# Shaping a minibinder against a DUF4224 protein

The target is a DUF4224 domain-containing protein from the Brucella/Ochrobactrum group: MNSAPQPALIDPRELTPTERKLLREVATYKFYRRRNGWAIPGQGSKVSLRSVDNLSRKHLISDRSECLRLTGVGQMVLAVMQERERAKTERKAAQ

The starting design is a 92-residue minibinder: SKQAFKIREAVAVAILDIRAKRPDIFKDKEALEKALASLAEQDPEEGIKEFIKVLSENLDLARGLLEELKKVDKPEVKEGVKKIEEVLKAAS

This is the structural model for those sequences.
């Protein structure tokens, strides 16, 4: 029996800077499907289709809906990123 | 329930850090990944419940994780450790 994991909780340090940025943006903005990819209404911002595909293959976002959405695993990966940044800031303040 | 989110997140961060720093202390890595997946893919309260259930079914993992989590000097993790200890004690 293969022990290959179901979607594992990826450590955000394994993601590229571009992938981490996209994860944050999907949490912040609604990206709607367009003919050439995904964009935020009224801003003209475009996202790399490669990055969308990479995050989708890692099970961090879903492109099955009219909007890009974080999966449950994606929400947790983002939360880990945010908690580490908060802890880092607290360590600096305490010095 | 907002407290459940905080505890779940802090515990997940701690476990990921332990996994990265000390991968050699987890003999059953499949059980560890199952526990993390249970925690990550569920509603916070249900995720914590399923995580604890996985630990109750994998006592060596549960002991190893609790030993390492007790070393983490963060209030949210200490709260998580207390909850896990109480539930595992009641389950044994």
């Amino acid at each position: 029996m293969n022990s290959a994991p179901q979607p594992a909780l990826i450590d955000p340090r394994e993601l590229t800077p571009t992938e981490r940025k996209l994860l944050r943006e999907v949490a912040t903005y609604k990206f709607y499907r367009r003919r050439n990819g995904w964009a935020i209404p009224g801003q003209g911002s475009k996202v790399s289709l490669r990055s969308v595909d990479n995050l989708s293959r890692k099970h961090l976002i879903s492109d099955r809906s009219e909007c890009l959405r974080l999966t449950g695993v994606g929400q947790m990966v983002l939360a880990v990123m945010q908690e580490r940044e908060r802890a880092k800031t607290e360590r600096k303040a305490a010095q | 329930s907002k407290q459940a989110f905080k505890i779940r997140e802090a515990v997940a961060v701690a476990i990921l850090d332990i996994r990265a720093k000390r991968p050699d202390i987890f003999k059953d890595k499949e059980a560890l990944e199952k526990a993390l997946a249970s925690l990550a893919e569920q509603d916070p309260e249900e995720g914590i419940k399923e995580f604890i259930k996985v630990l109750s079914e994998n006592l060596d993992l549960a002991r190893g994780l609790l030993e390492e989590l007790k070393k983490v000097d963060k209030p949210e993790v200490k709260e998580g450790v207390k909850k896990i200890e109480e539930v595992l004690k009641a389950a044994s």

The site centres on a target helix, where M76, A79 and V80 form a hydrophobic patch next to the charged E83 and R84. A target loop carrying Q6, A8 and L9 adds a second surface. The binder meets both with its helices 1 and 2.

All structures and binding effects here are computed, and only experiment could confirm them. Each step mutates the template, meaning the best binder so far, and is compared with it.

## The helical face and its rim

Step 1 is E30→A/E33→L, in binder helix 2. E30 has no lasting contact with the target, and E33 only grazes target A8 and L9. Once the pair is introduced, the predicted interaction weakens. The variant cannot be placed reliably on the target, so contacts offer no explanation.

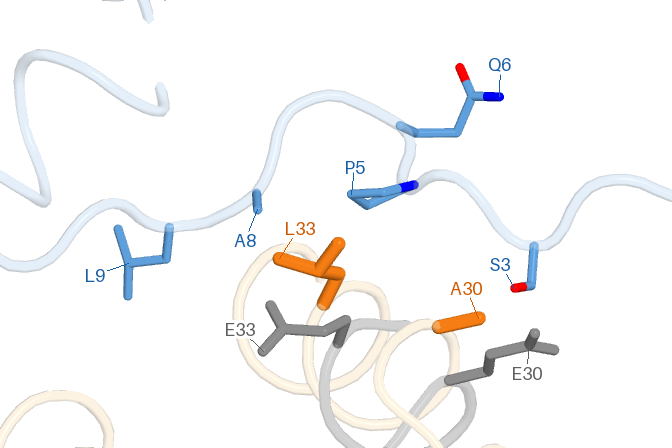
E30→A/E33→L laid onto the template's pose, with old side chains gray, new ones orange, and target S3, P5, Q6, A8 and L9 blue. Each close-up shows one of several predicted models, with close polar atoms joined by dashes; only those that persist from model to model count as bonds in the text.

Step 2, V13→Y/L16→I, moves to helix 1, where V13 rests against target V80 and E83, and L16 against target L9 and V80. For this variant, computed binding deteriorates. No dependable pose emerges. Both mutations reshape the surface facing target V80, and either could spoil the fit.

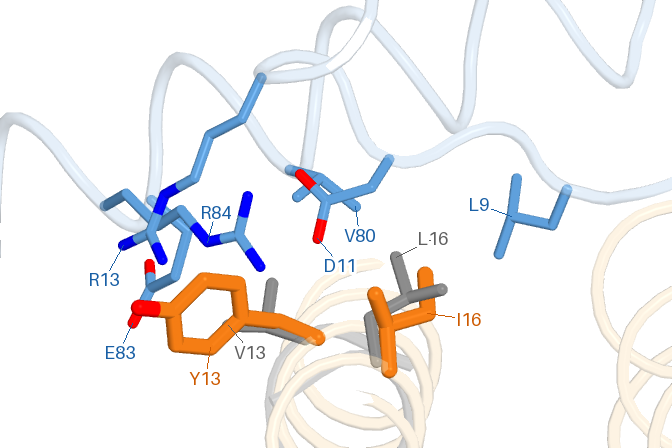
V13→Y/L16→I laid onto the template's pose, near target L9, V80 and E83.

Step 3 is R8→N/V13→K. In helix 1, R8 lies against target M76, and V13 against target V80 and E83. Predicted affinity turns out lower, and the binding geometry is uncertain. Asparagine may lack arginine's reach, or lysine may be too long and polar for the valine's place.

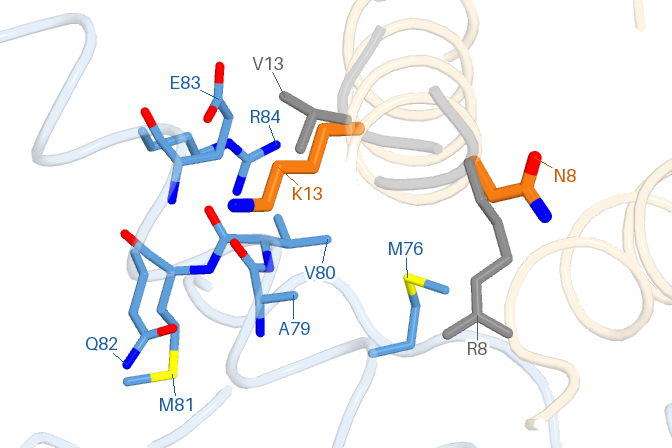
R8→N/V13→K overlaid on the template's pose, near target M76, V80 and E83.

Step 4 is L16→E/R19→G, also in helix 1. L16 touches target L9 and V80, while R19 hydrogen-bonds to the backbone of target L9. The variant is expected to lose affinity, and its placement is unresolved. Plausible costs are a charge against hydrophobic side chains, a lost hydrogen bond donor, and a glycine that loosens the helix.

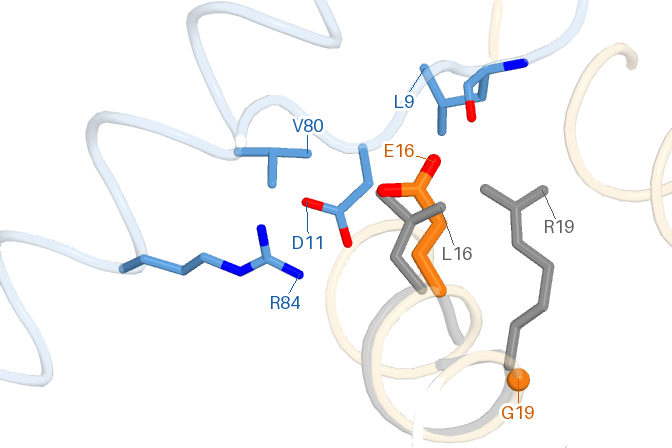
L16→E/R19→G laid onto the template's pose, with target L9, D11, V80 and R84.

Step 5 is D17→Y/E30→L. D17, in helix 1, forms a salt bridge with target R84, whereas E30 has no regular partner on the target. The pair makes the binder bind worse in the prediction, with no trustworthy pose. Removal of the salt bridge is a likely cause, although E30→L may contribute.

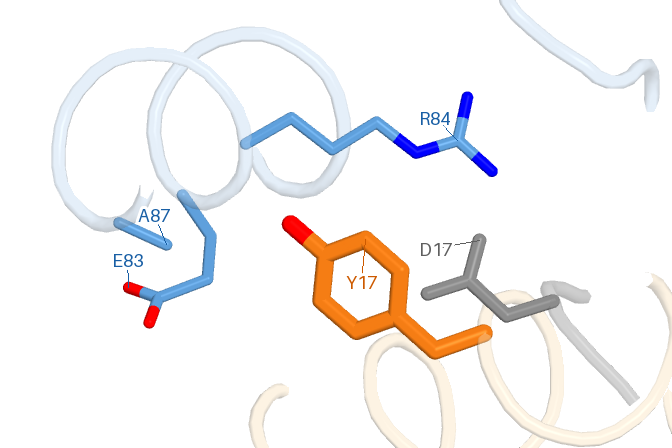
D17→Y with target E83, R84 and A87.

Step 6, D17→W, changes only the partner of target R84. Once it is introduced, the modelled interaction weakens, and the new contacts cannot be established. Tryptophan and tyrosine both lack aspartate's charge, which suggests that an aromatic ring is a poor substitute for the ion pair here.

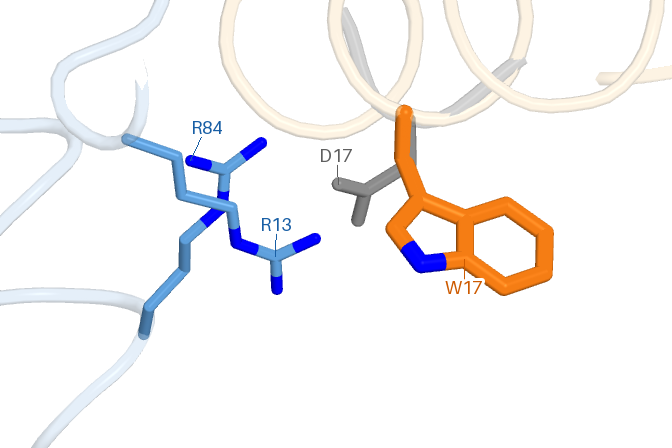
D17→W overlaid on the template's pose, with target R13 and R84.

## Around target L9, M76 and V80

Step 7 is L36→I, at a helix 2 residue that leans on target L9. For this variant, predicted binding deteriorates. No clear arrangement of the complex emerges. Isoleucine matches leucine in size but branches closer to the backbone, so the cost probably lies in shape or in its weaker preference for helices.

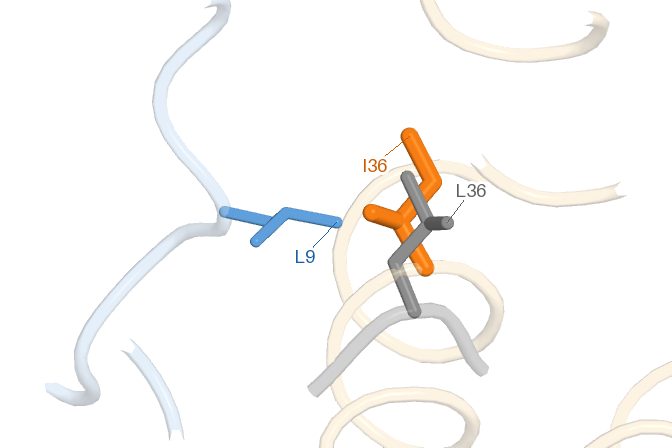
L36→I with target L9.

Step 8, L16→V, shortens the side chain that touches both target L9 and V80. Computed affinity turns out lower, and the pose is uncertain. Valine remains hydrophobic, but it may be unable to span the space that leucine fills.

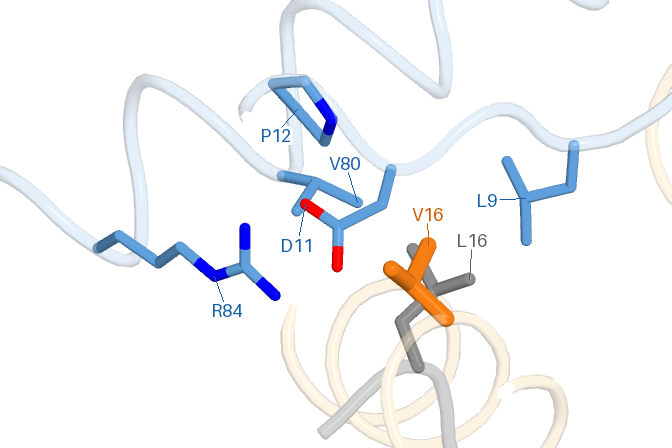
L16→V with target L9, D11, P12, V80 and R84.

Step 9, V13→W, puts the largest side chain where valine meets target V80 and E83. The variant is predicted to lose affinity. Its contacts are unresolved, but crowding is a reasonable inference, since an indole ring could hold the two helices apart. The same could apply to the tyrosine of step 2.

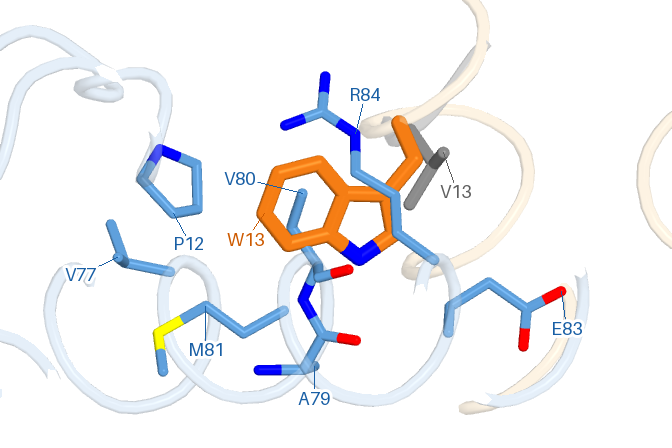
V13→W laid onto the template's pose, near target A79, V80, E83 and R84.

Step 10 is A40→D, in helix 2, where the alanine methyl group sits against target M76. The mutation makes the binder bind worse in the calculation, and no reliable pose is found. Aspartate is larger and charged, and shedding its water to lie against methionine would probably be costly.

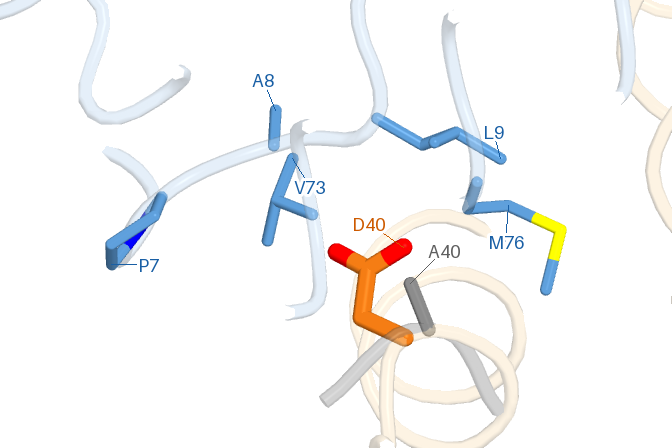
A40→D overlaid on the template's pose, near target L9, V73 and M76.

Step 11, V13→Q, offers target V80 and E83 a neutral, polar side chain in place of valine. Once it is introduced, the predicted interaction weakens. The binder's position is left in doubt. Glutamine is slimmer than tryptophan, yet may still be too long or too polar for this spot.

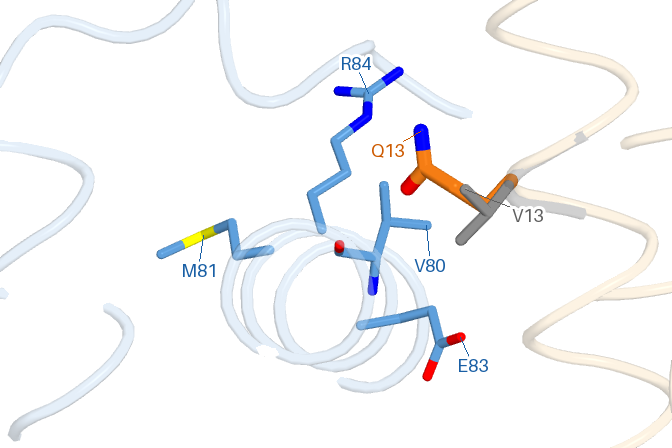
V13→Q laid onto the template's pose, with target V80, M81, E83 and R84.

Step 12, V13→R, places a positive charge at the same contact with target V80 and E83. For this variant, modelled binding deteriorates, with no dependable geometry. Arginine could in principle pair with target E83, but target R84 is also close. Every replacement tried at position 13 is larger than valine, so limited room is the simplest shared explanation.

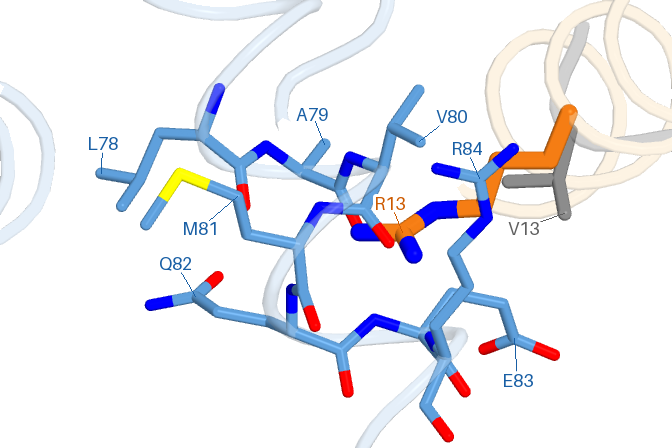
V13→R overlaid on the template's pose, near target V80, E83 and R84.

Step 13 is L16→I alone, at the contact with target L9 and V80. Predicted affinity turns out lower, and the variant cannot be positioned with confidence. Together with the valine and glutamate variants, this suggests that position 16 needs leucine's shape as well as its hydrophobicity. The template is still the starting design.

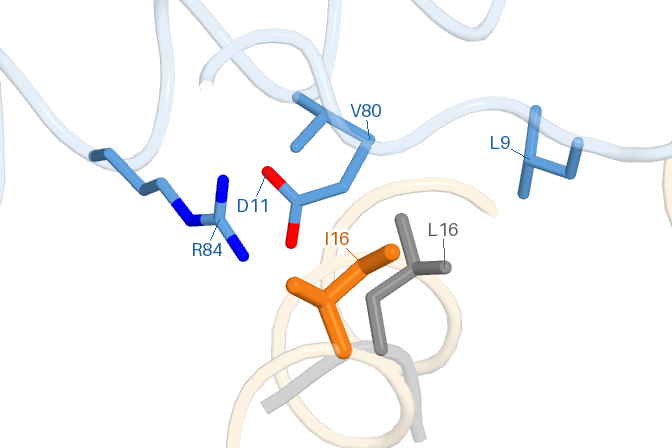
L16→I laid onto the template's pose, with target L9, D11, V80 and R84.

Step 14 is E9→T, in helix 1, where glutamate lies against target A79. The variant is predicted to gain a great deal of affinity, and it becomes the template. T9 touches both target M76 and A79, and binder F5 now settles onto the same pair. Binder L16 trades its contact with target L9 for one with target D11, and binder R19 loses its hydrogen bond to the target backbone. A short, uncharged side chain with a methyl group probably suits this hydrophobic patch better than glutamate, and may let the F5 ring approach from one turn away.

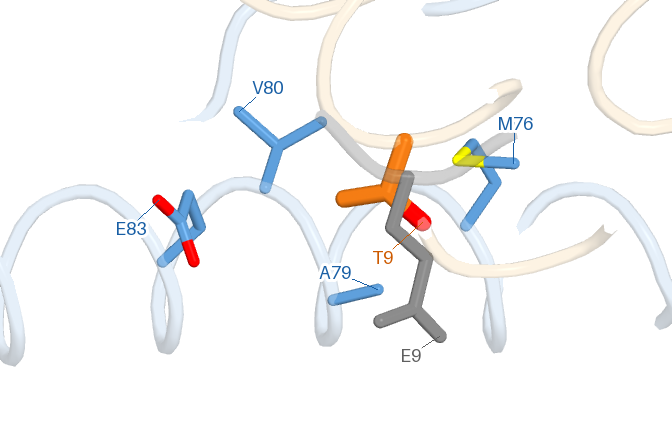
E9→T with target M76, A79, V80 and E83.

## Binder helix 2 and the adjoining loop

Step 15 is S38→F/E41→Q. S38, in helix 2, only brushes target Q6, while E41, in the following loop, hydrogen-bonds to it. The pair makes the binder bind worse in the prediction, so it is not kept. Neither new residue holds a contact with the target. Binder R8 gains a contact with target M76, and binder L16 one with target L9, but F5 leaves target M76 and A79, and T9 leaves target M76. The lost hydrogen bond and the disturbed helix 1 packing may both matter, and neither mutation can be singled out.

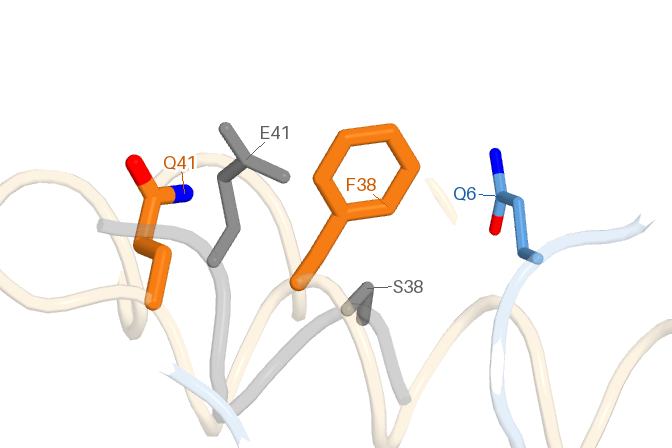
S38→F/E41→Q with target Q6.

Step 16 is E33→D/K34→R, which preserves both charges in helix 2. E33 makes only glancing contact with target A8, and K34 has no lasting partner on the target. Once the pair is introduced, the computed interaction strengthens, and both mutations join T9 in the template. Neither D33 nor R34 touches the target consistently, so the contacts do not explain the gain, and it cannot be assigned to either one.

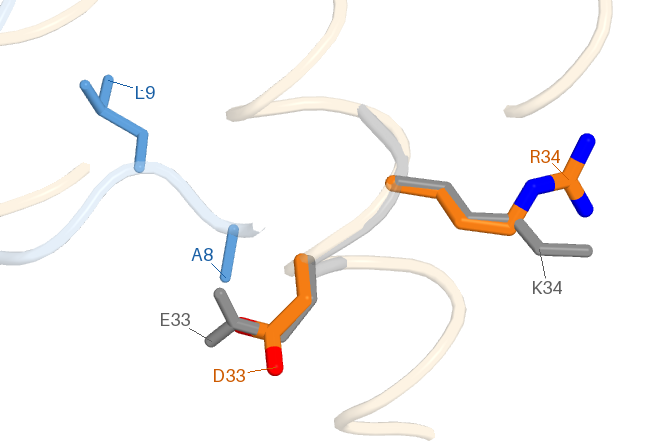
E33→D/K34→R with target A8 and L9.

Step 17, A40→G, removes the methyl group that in this template nestles against target V73 and M76. For this variant, predicted binding deteriorates sharply, and alanine stays. G40 makes a backbone-to-backbone hydrogen bond with target V73, but the side-chain packing is gone. The new bond apparently cannot make up for it, and glycine may also destabilize the end of the helix. With A40→D, this points to a place suited to a small nonpolar group.

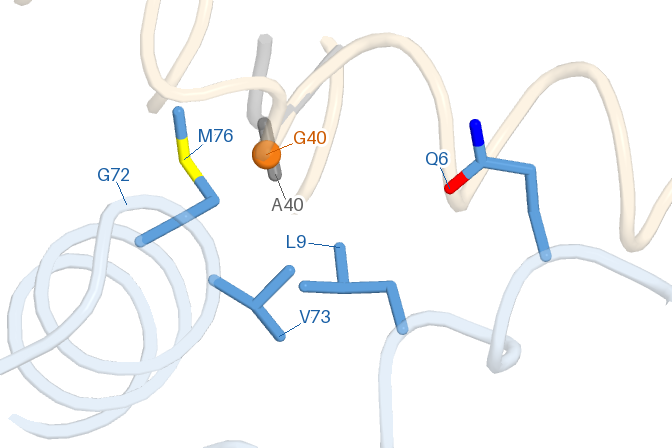
A40→G with target Q6, L9, G72, V73 and M76.

## What this target wants from a binder

The best design carries E9→T/E33→D/K34→R. It has a confidently modelled interface and is predicted to bind far better than the starting design.

Its sequence is: SKQAFKIRTAVAVAILDIRAKRPDIFKDKEALDRALASLAEQDPEEGIKEFIKVLSENLDLARGLLEELKKVDKPEVKEGVKKIEEVLKAAS

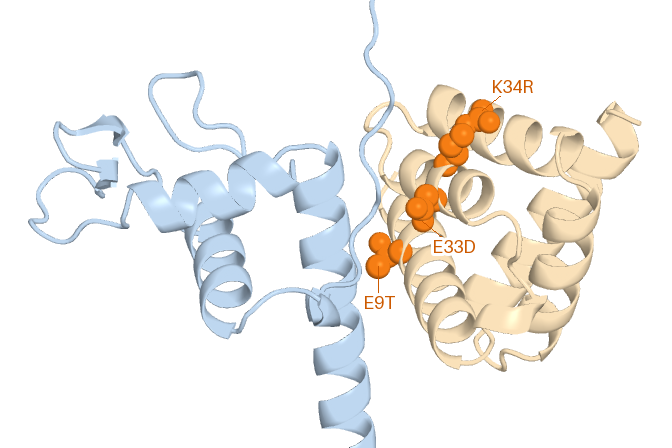
The whole final complex, with the target pale blue, the binder pale orange, and the side chains of T9, D33 and R34 as orange spheres.

The predictions favor close, mostly nonpolar packing along the target helix. The aromatic F5 and the small, uncharged T9 cover target M76 and A79, and threonine at position 9 is the one gain traced to a single mutation. A compact valine at 13 and a leucine at 16 meet target V80. From helix 2, leucine at 36 covers target L9, and alanine at 40 fits against target V73 and M76.

Complementary charges surround this core in the final model. Binder D17 pairs with target R13 and R84, binder R19 with target E14, and binder K74 with target E83, although K74 also lies near the like charge of target R86. Binder A37 and Q42 touch target Q6 and G72 respectively, but these two, like F5 and K74, are untested by mutation. D33 and R34 are favored as a pair, for reasons the contacts do not reveal.

The predictions argue against larger side chains at 13, β-branched replacements for the leucines at 16 and 36, aromatic rings in place of the acid at 17, and either aspartate or glycine at 40. On this surface, even a swap between isomers can lower predicted affinity, so each side chain should match in shape as well as in chemistry.